The target is a putative quinol monooxygenase from Actinomycetes.

Target sequence: MESPIVVVATIVPKKAAWDEVVSILNATQADVHSNESGCELYALHTDDECLVMVEKWTGRAELDQHFAAPPFNALGGLLEGKLAAEIEIKELRPVPAGSPTQGQL

Starting nanobody, numbered sequentially along the chain: EVQLVESGGGLVQPGGSLRLSCAASGRISGGMAMAWFRQAPGQEREFVAGILVASGDTLYADSVRGRFTNSRDNSKNTLYLQMNSLRAEDTAVYYCAAGSLLSGPDIPDEGKYKYWGQGTLVTVSS

Computed backbone of the complex, before any changes:
């Protein structure tokens, strides 16, 4: 049985490019939400110093389809020159505990 | 943290074949590309072949197209470069590299790649 995969991507825009990077990521969210049925979550967050995309994918195959998809492949070019640091991506497996709705994404 | 270790370099005759391996330690994400670059004496480092980890799609420099095959074994976390019909011009130190598809430069651009191996020497000589 395939377990879901959680992805946490940390994105640090240059200060002057903050709004533009948010706009680019919001467009990517819309494309992913509309076109990638394996996506269970693709949600942008911030602590006002960086942006964090929190994602949930039904399995490895679906995440790999995302990595091969045009919206993801276009991001490098769209974000070029606009970031203060390289994007950090962490892929995680759930470690479930307690309630199915509170103990995992 | 990804560490890359190349192996398989050596001395080979013109027209011969050689297979390079690049063993990766750590996780190679589907969101990454891997590539081979080479540097001949007195030359700048140049792109040889690239592969997108998730799709398996490959890209080749014109000088090696049809002679070299880039492939990856997901189960062994290893990138291979099969080099056939070798020529004297292929003599170089060959480097394995890995980087995020989200890095701005294009696949052939060495600036895309954060992780690099130490290199393995290929000498094509009669």
């Amino acid at each position: 049985m395939e377990s879901p995969i959680v992805v946490v991507a940390t994105i640090v825009p240059k200060k002057a490019a903050w709004d533009e990077v948010v706009s680019i990521l919001n467009a990517t969210q819309a494309d992913v939400h509309s076109n990638e049925s394996g996506c269970e979550l693709y949600a942008l967050h911030t602590d006002d110093e960086c942006l964090v995309m929190v994602e949930k994918w039904t399995g490895r195959a679906e995440l790999d389809q995302h990595f091969a998809a045009p919206p993801f492949n276009a991001l490098g070019g769209l974000l070029e020159g606009k970031l203060a640091a390289e994007i950090e991506i962490k892929e995680l497996r759930p470690v479930p505990a307690g309630s199915p709705t509170q103990g995992q994404l | 943290e990804v560490q890359l270790v190349e192996s398989g370099g050596g001395l080979v005759q013109p027209g011969g074949s050689l297979r390079l391996s690049c063993a990766a330690s750590g996780r190679i994400s589907g969101g990454m590309a891997m590539a081979w670059f080479r540097q001949a004496p007195g030359q700048e480092r140049e792109f040889v072949a690239g592969i997108l980890v998730a799709s398996g799609d490959t890209l080749y420099a014109d000088s090696v197209r049809g002679r070299f095959t880039n492939s990856r074994d997901n189960s062994k976390n290893t990138l291979y470069l099969q080099m056939n019909s070798l020529r004297a011009e292929d003599t170089a130190v060959y480097y394995c590299a890995a980087g995020s598809l989200l890095s701005g430069p294009d696949i052939p651009d060495e600036g895309k790649y954060k992780y690099w191996g130490q290199g393995t020497l290929v000498t094509v000589s009669s």

All structures and binding effects described here, however plausible, were computed rather than measured.

## Variant 1: G31->Q and K114->F

In the starting binder, G31 in CDR1 lightly brushed the target's F67 and F72, while K114 in CDR3 formed a salt bridge with the target's E86. Together, G31->Q and K114->F were predicted to weaken binding, and the starting design was retained. The variant could not be placed reliably on the target, so its contacts offered no explanation and neither mutation could be singled out.

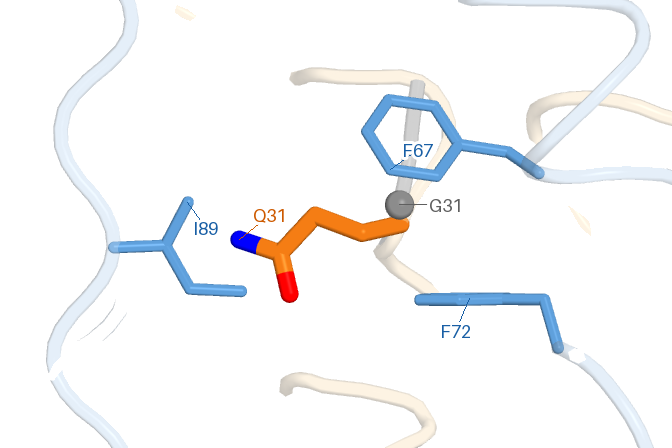
G31->Q near target F67, F72 and I89, with the old side chain gray, the new one orange and target residues blue. These views use one predicted model apiece and draw its polar contacts as dashes; only those that persist from model to model count as bonds in the text.

## Variant 2: G30->A and G31->D

The mutations G30->A and G31->D replaced adjacent CDR1 glycines. The first had grazed target D64, F67 and E91, and the second F67 and F72. The pair was computed to be unfavorable and was dropped. No dependable binding geometry emerged; added bulk, added charge or lost backbone freedom could each have contributed.

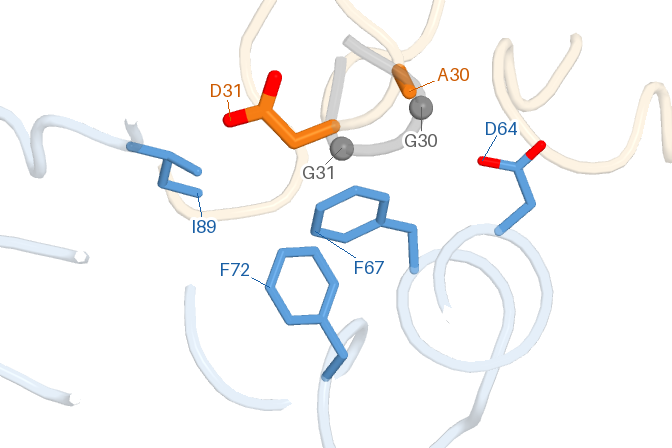
G30->A and G31->D beside target D64, F67, F72 and I89.

## Variant 3: L52->K and K114->S

L52->K changed a CDR2 leucine in marginal contact with target N73, and K114->S replaced the lysine paired with target E86. This combination was predicted to strengthen binding and became the best design so far. S114 made a hydrogen bond to E86 in place of the salt bridge, while K52 still only skimmed N73. A lysine may suit that polar amide better than a leucine does, but the two contributions could not be separated.

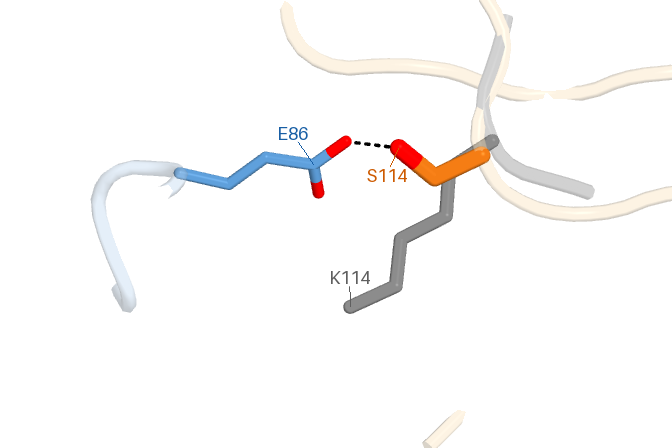
K114->S beside target E86.

## Variant 4: G30->A

On its own, G30->A added a methyl group to the glycine lying loosely against target D64, F67 and E91. It was predicted to destabilize the complex greatly and was not kept. The binder had no well-defined placement. Glycine fits tight spaces and adopts backbone angles that other residues disfavor, and either property may have mattered here.

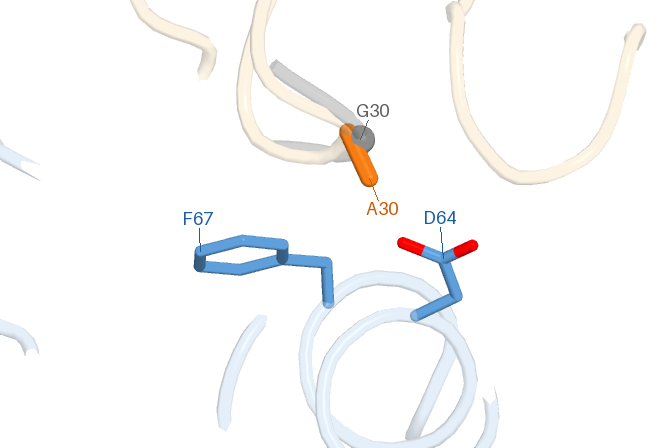
G30->A with target D64 and F67.

## Variant 5: D106->N

D106 in CDR3 had no persistent contact with the target. D106->N, which removed its charge while nearly preserving its shape, was predicted to be beneficial and was carried forward. N106 made no lasting contact either, so direct interactions did not explain the gain. One possibility is reduced long-range repulsion from acidic target residues such as E80.

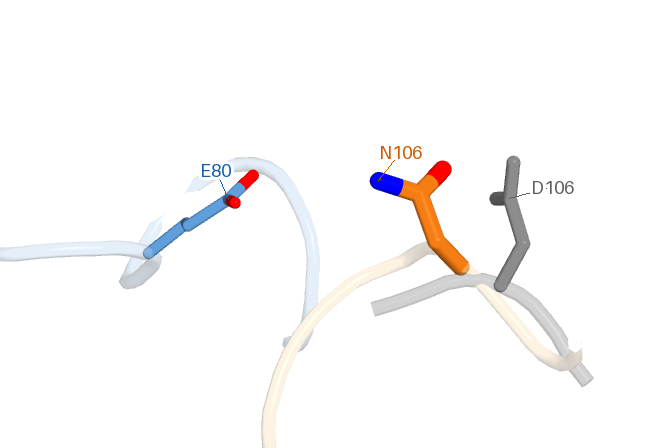
D106->N shown with target E80.

## Variant 6: P105->H

P105->H replaced a CDR3 proline that rested against target G77 and E80. The mutation was computed to be strongly unfavorable and was discarded. H105 only grazed target G76. Binder K112 gained a salt bridge with E80, but binder K52 lost the hydrogen bond it had by then formed with target N73. The proline ring probably supplied both packing and loop shape, for which a new ion pair could not compensate.

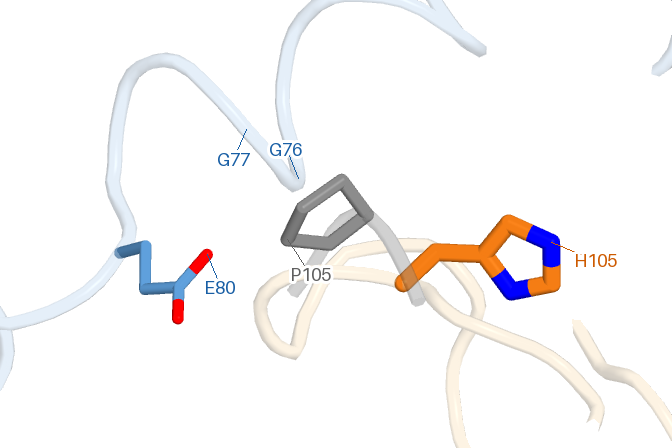
P105->H near target G76, G77 and E80.

## Variant 7: G31->S

G31->S put a small side chain on the glycine that had scarcely reached target F67 and F72. It was predicted to stabilize the complex, and it joined K52, S114 and N106 in the best design so far. S31 packed against both aromatic rings, and binder S55 in CDR2 gained contact with target A68. Serine appeared to fill a small gap, perhaps letting the neighboring loop settle closer as well.

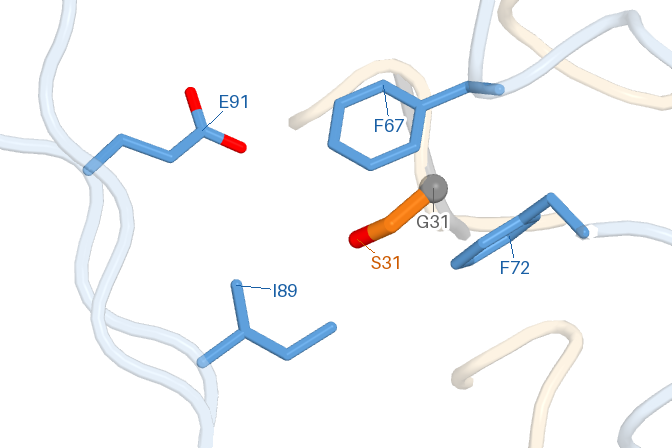
G31->S among target F67, F72, I89 and E91.

## Variant 8: S31->I

With S31->I, the serine lying against target F67 and F72 became larger and hydrophobic. Binding was predicted to weaken sharply, so serine stayed. No reliable bound arrangement was found. Although isoleucine generally suits aromatic neighbors, its branched side chain may have needed more room than this site offered.

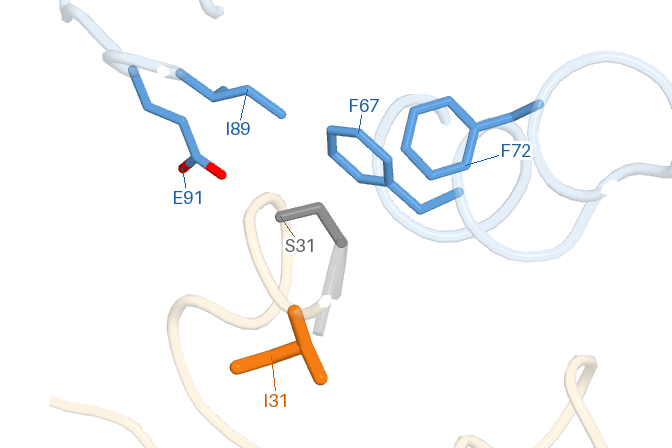
S31->I with target F67, F72, I89 and E91.

## Variant 9: R27->Y and S31->I

This variant combined R27->Y with S31->I. R27 in CDR1 had formed a salt bridge with target D64 and lain against target R60 despite their like charges, while S31 had contacted F67 and F72. The pair was predicted to be highly deleterious and was rejected. The binder's position was uncertain, and because S31->I alone had carried a large predicted penalty, little could be inferred about the tyrosine.

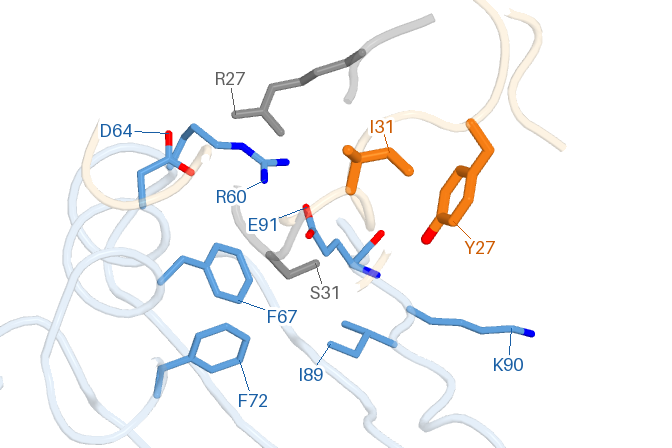
R27->Y and S31->I, overlaid on the earlier design's pose, with target R60, D64, F67, F72, I89, K90 and E91.

## Variant 10: G30->V and L101->M

G30->V enlarged the glycine that skimmed target D64 and F67, and L101->M altered a CDR3 leucine seated on target F72. The result was computed to be very unfavorable, and neither mutation was kept. The model gave no trustworthy contacts. Since even alanine had been poorly tolerated at position 30, valine was a plausible cause, though the effect of methionine remained unknown.

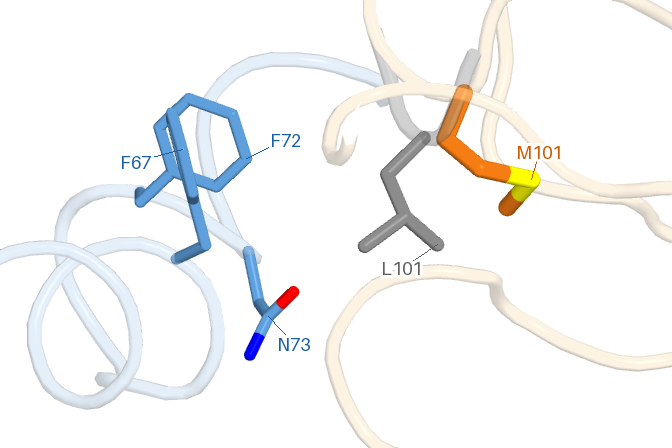
L101->M near target F67, F72 and N73.

## Variant 11: R27->L

R27->L removed the arginine that paired with target D64 and leaned on target R60. It was predicted to weaken binding severely and was set aside. The variant lacked a convincing bound geometry. Leucine cannot form a salt bridge, which suggests that attraction to D64, perhaps with the packing of the long side chain, outweighed any repulsion from R60.

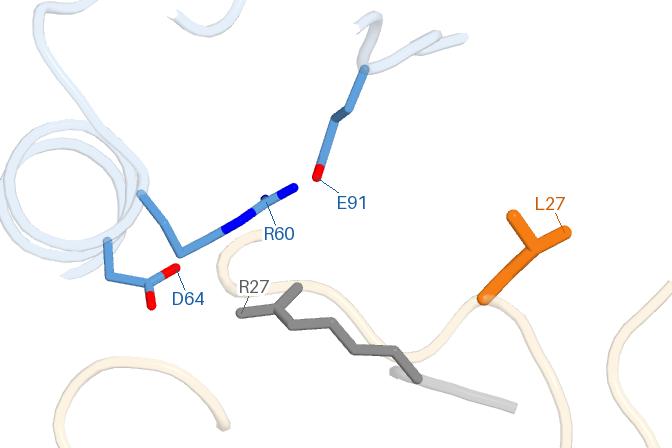
R27->L, overlaid on the earlier design's pose, with target R60, D64 and E91.

## Variant 12: S31->D

S31->D introduced a negative charge where serine had met target F67 and F72. The change was predicted to be strongly deleterious and was not adopted. D31 still packed against both rings and also reached target I89, but binder K52 lost its hydrogen bond to N73. The extra contact probably could not repay the cost of stripping water from a carboxylate among nonpolar side chains.

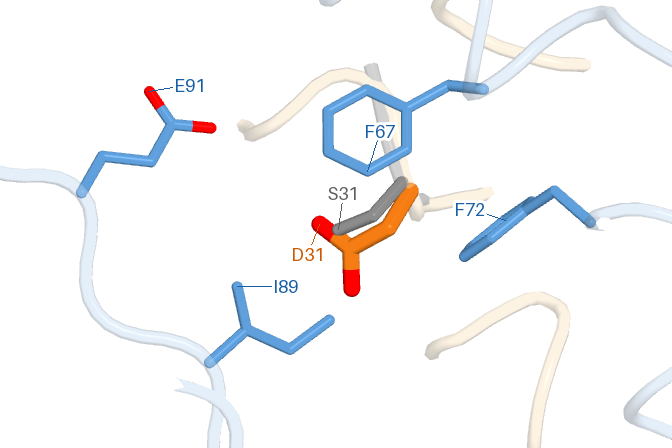
S31->D among target F67, F72, I89 and E91.

## Variant 13: K52->Y

The binder's K52 had donated a hydrogen bond to target N73. Exchanging it for an aromatic residue, K52->Y, was predicted to destabilize the complex markedly, and lysine was retained. Y52 found no consistent partner, and binder S55 lost its packing against target A68. The stiff, bulky ring may have shifted CDR2 away from the surface.

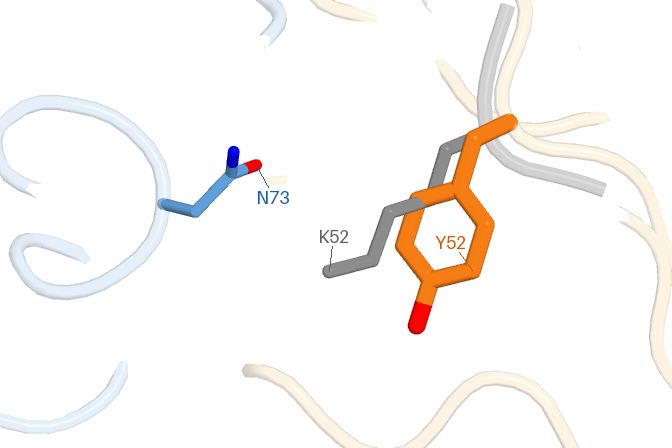
K52->Y shown with target N73.

## Variant 14: L102->P

L102->P replaced a CDR3 leucine nestled against target F72, L75 and I87. It was computed to be highly unfavorable and went no further. P102 retained contact with F72 and picked up I89, but no longer packed against L75 or I87. Proline was probably too short to cover this hydrophobic patch, and its constrained backbone may also have distorted the loop.

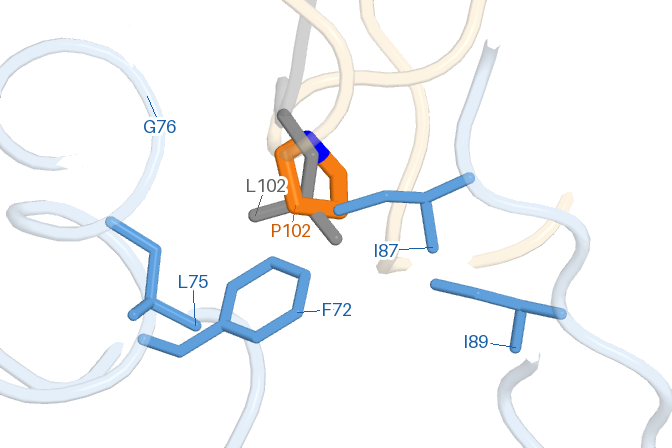
L102->P with target F72, L75, G76, I87 and I89.

## Variant 15: S31->V

S31->V placed a compact hydrophobic side chain where serine had contacted target F67 and F72. This mutation was predicted to weaken binding greatly and was dropped. The complex could not be modelled with confidence. Valine, like isoleucine, branches right next to the backbone, which supports the inference that space at position 31 was limited.

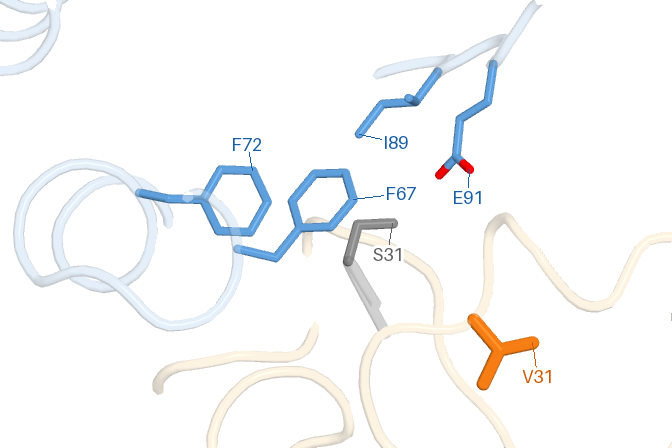
S31->V, overlaid on the earlier design's pose, with target F67, F72, I89 and E91.

## Variant 16: S29->G

S29 in CDR1 had been hydrogen-bonded to target E91. Removing its side chain through S29->G was predicted to be severely deleterious, so the serine remained. No clear binding mode emerged. Loss of the hydroxyl was a likely cause, and a second glycine beside G30 may also have made the loop too flexible.

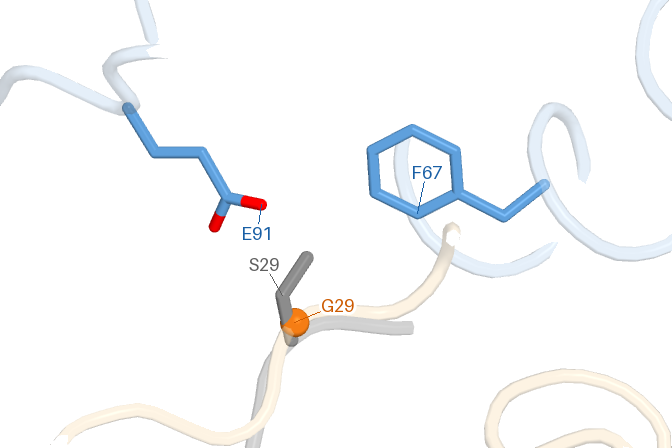
S29->G, overlaid on the earlier design's pose, with target F67 and E91.

## Variant 17: R27->G and L101->D

R27->G removed the side chain that engaged target R60 and D64, while L101->D put an acid in place of the leucine on target F72. Together they were predicted to destabilize the complex greatly, and both were rejected. The binder could not be positioned reliably. Either a lost salt bridge or a charge against an aromatic ring could account for this.

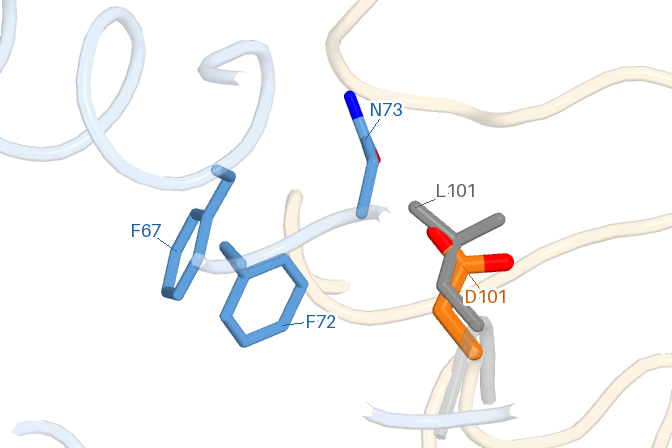
L101->D near target F67, F72 and N73.

## Variant 18: K52->E

K52->E reversed the charge of the residue hydrogen-bonded to target N73. It was computed to be strongly unfavorable and was not carried forward. E52 made only glancing contact with N73, and packing was lost between binder S55 and target A68 and between binder P105 and target G77. Glutamate cannot donate lysine's hydrogen bond, and its charge may have suited this acidic site poorly.

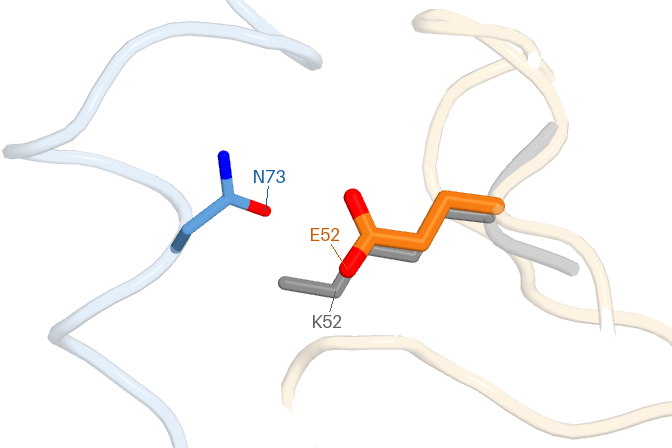
K52->E shown with target N73.

## Variant 19: K52->Q and P108->V

K52->Q made the partner of target N73 a neutral amide, and P108->V replaced a CDR3 proline that had no regular target contact. Binding was predicted to weaken greatly, leaving the best design so far unchanged. Q52 merely brushed N73 and V108 found no stable partner, although binder L102 gained contact with target I89. The lost hydrogen bond, an altered CDR3 shape or both may have been responsible.

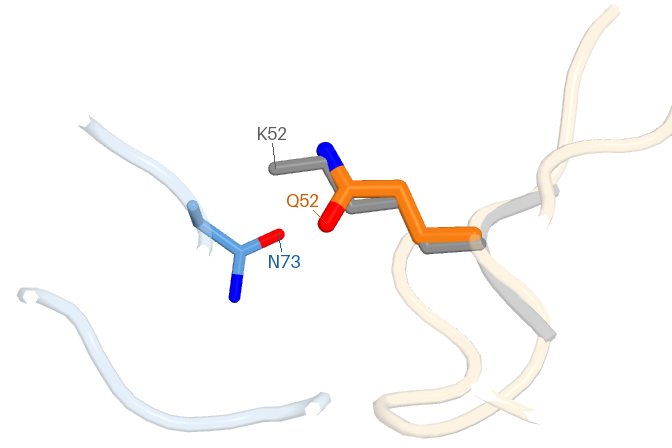
K52->Q shown with target N73.

## The resulting design

The best design overall carried G31->S, L52->K, D106->N and K114->S. Together these were predicted to strengthen binding greatly relative to the start, and the interface was modelled with moderate confidence.

Final sequence: EVQLVESGGGLVQPGGSLRLSCAASGRISGSMAMAWFRQAPGQEREFVAGIKVASGDTLYADSVRGRFTNSRDNSKNTLYLQMNSLRAEDTAVYYCAAGSLLSGPNIPDEGKYSYWGQGTLVTVSS

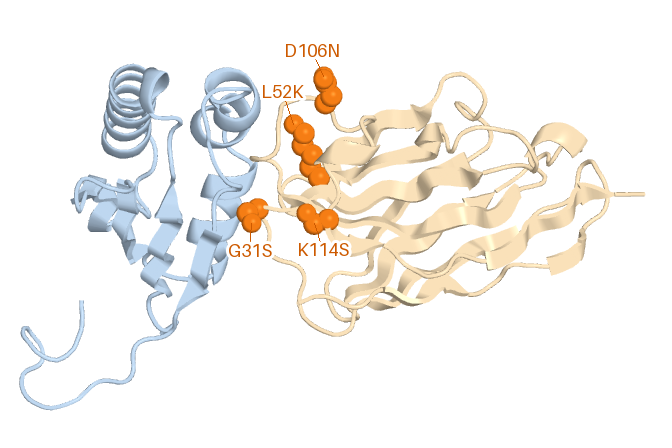
The final complex, with the target pale blue, the binder pale orange and side chains that differ from the start as orange spheres.

## What the target asked of a binder

The predictions favored close packing around the target's F67 and F72, flanked by polar contacts. In the binder's CDR1, this meant an arginine at 27 to pair with target D64, a serine hydroxyl at 29 for target E91, glycine at 30, and a small, uncharged serine at 31 against the two rings. In CDR2, lysine at 52 donated a hydrogen bond to target N73, while the small A54 and S55 lay against target A68.

In CDR3, the favored design kept hydrophobic leucines at 101 and 102 over the patch formed by target F72, L75 and I87, and proline at 105 against target G77 and E80. Neutral asparagine was preferred to aspartate at 106 even without direct contact, whereas the value of serine at 114 was never isolated.

The predictions argued against adding a side chain at binder position 30, placing branched or acidic residues at 31, putting aromatic or acidic residues at 52, and giving up the contacts of R27, S29, L102 or P105.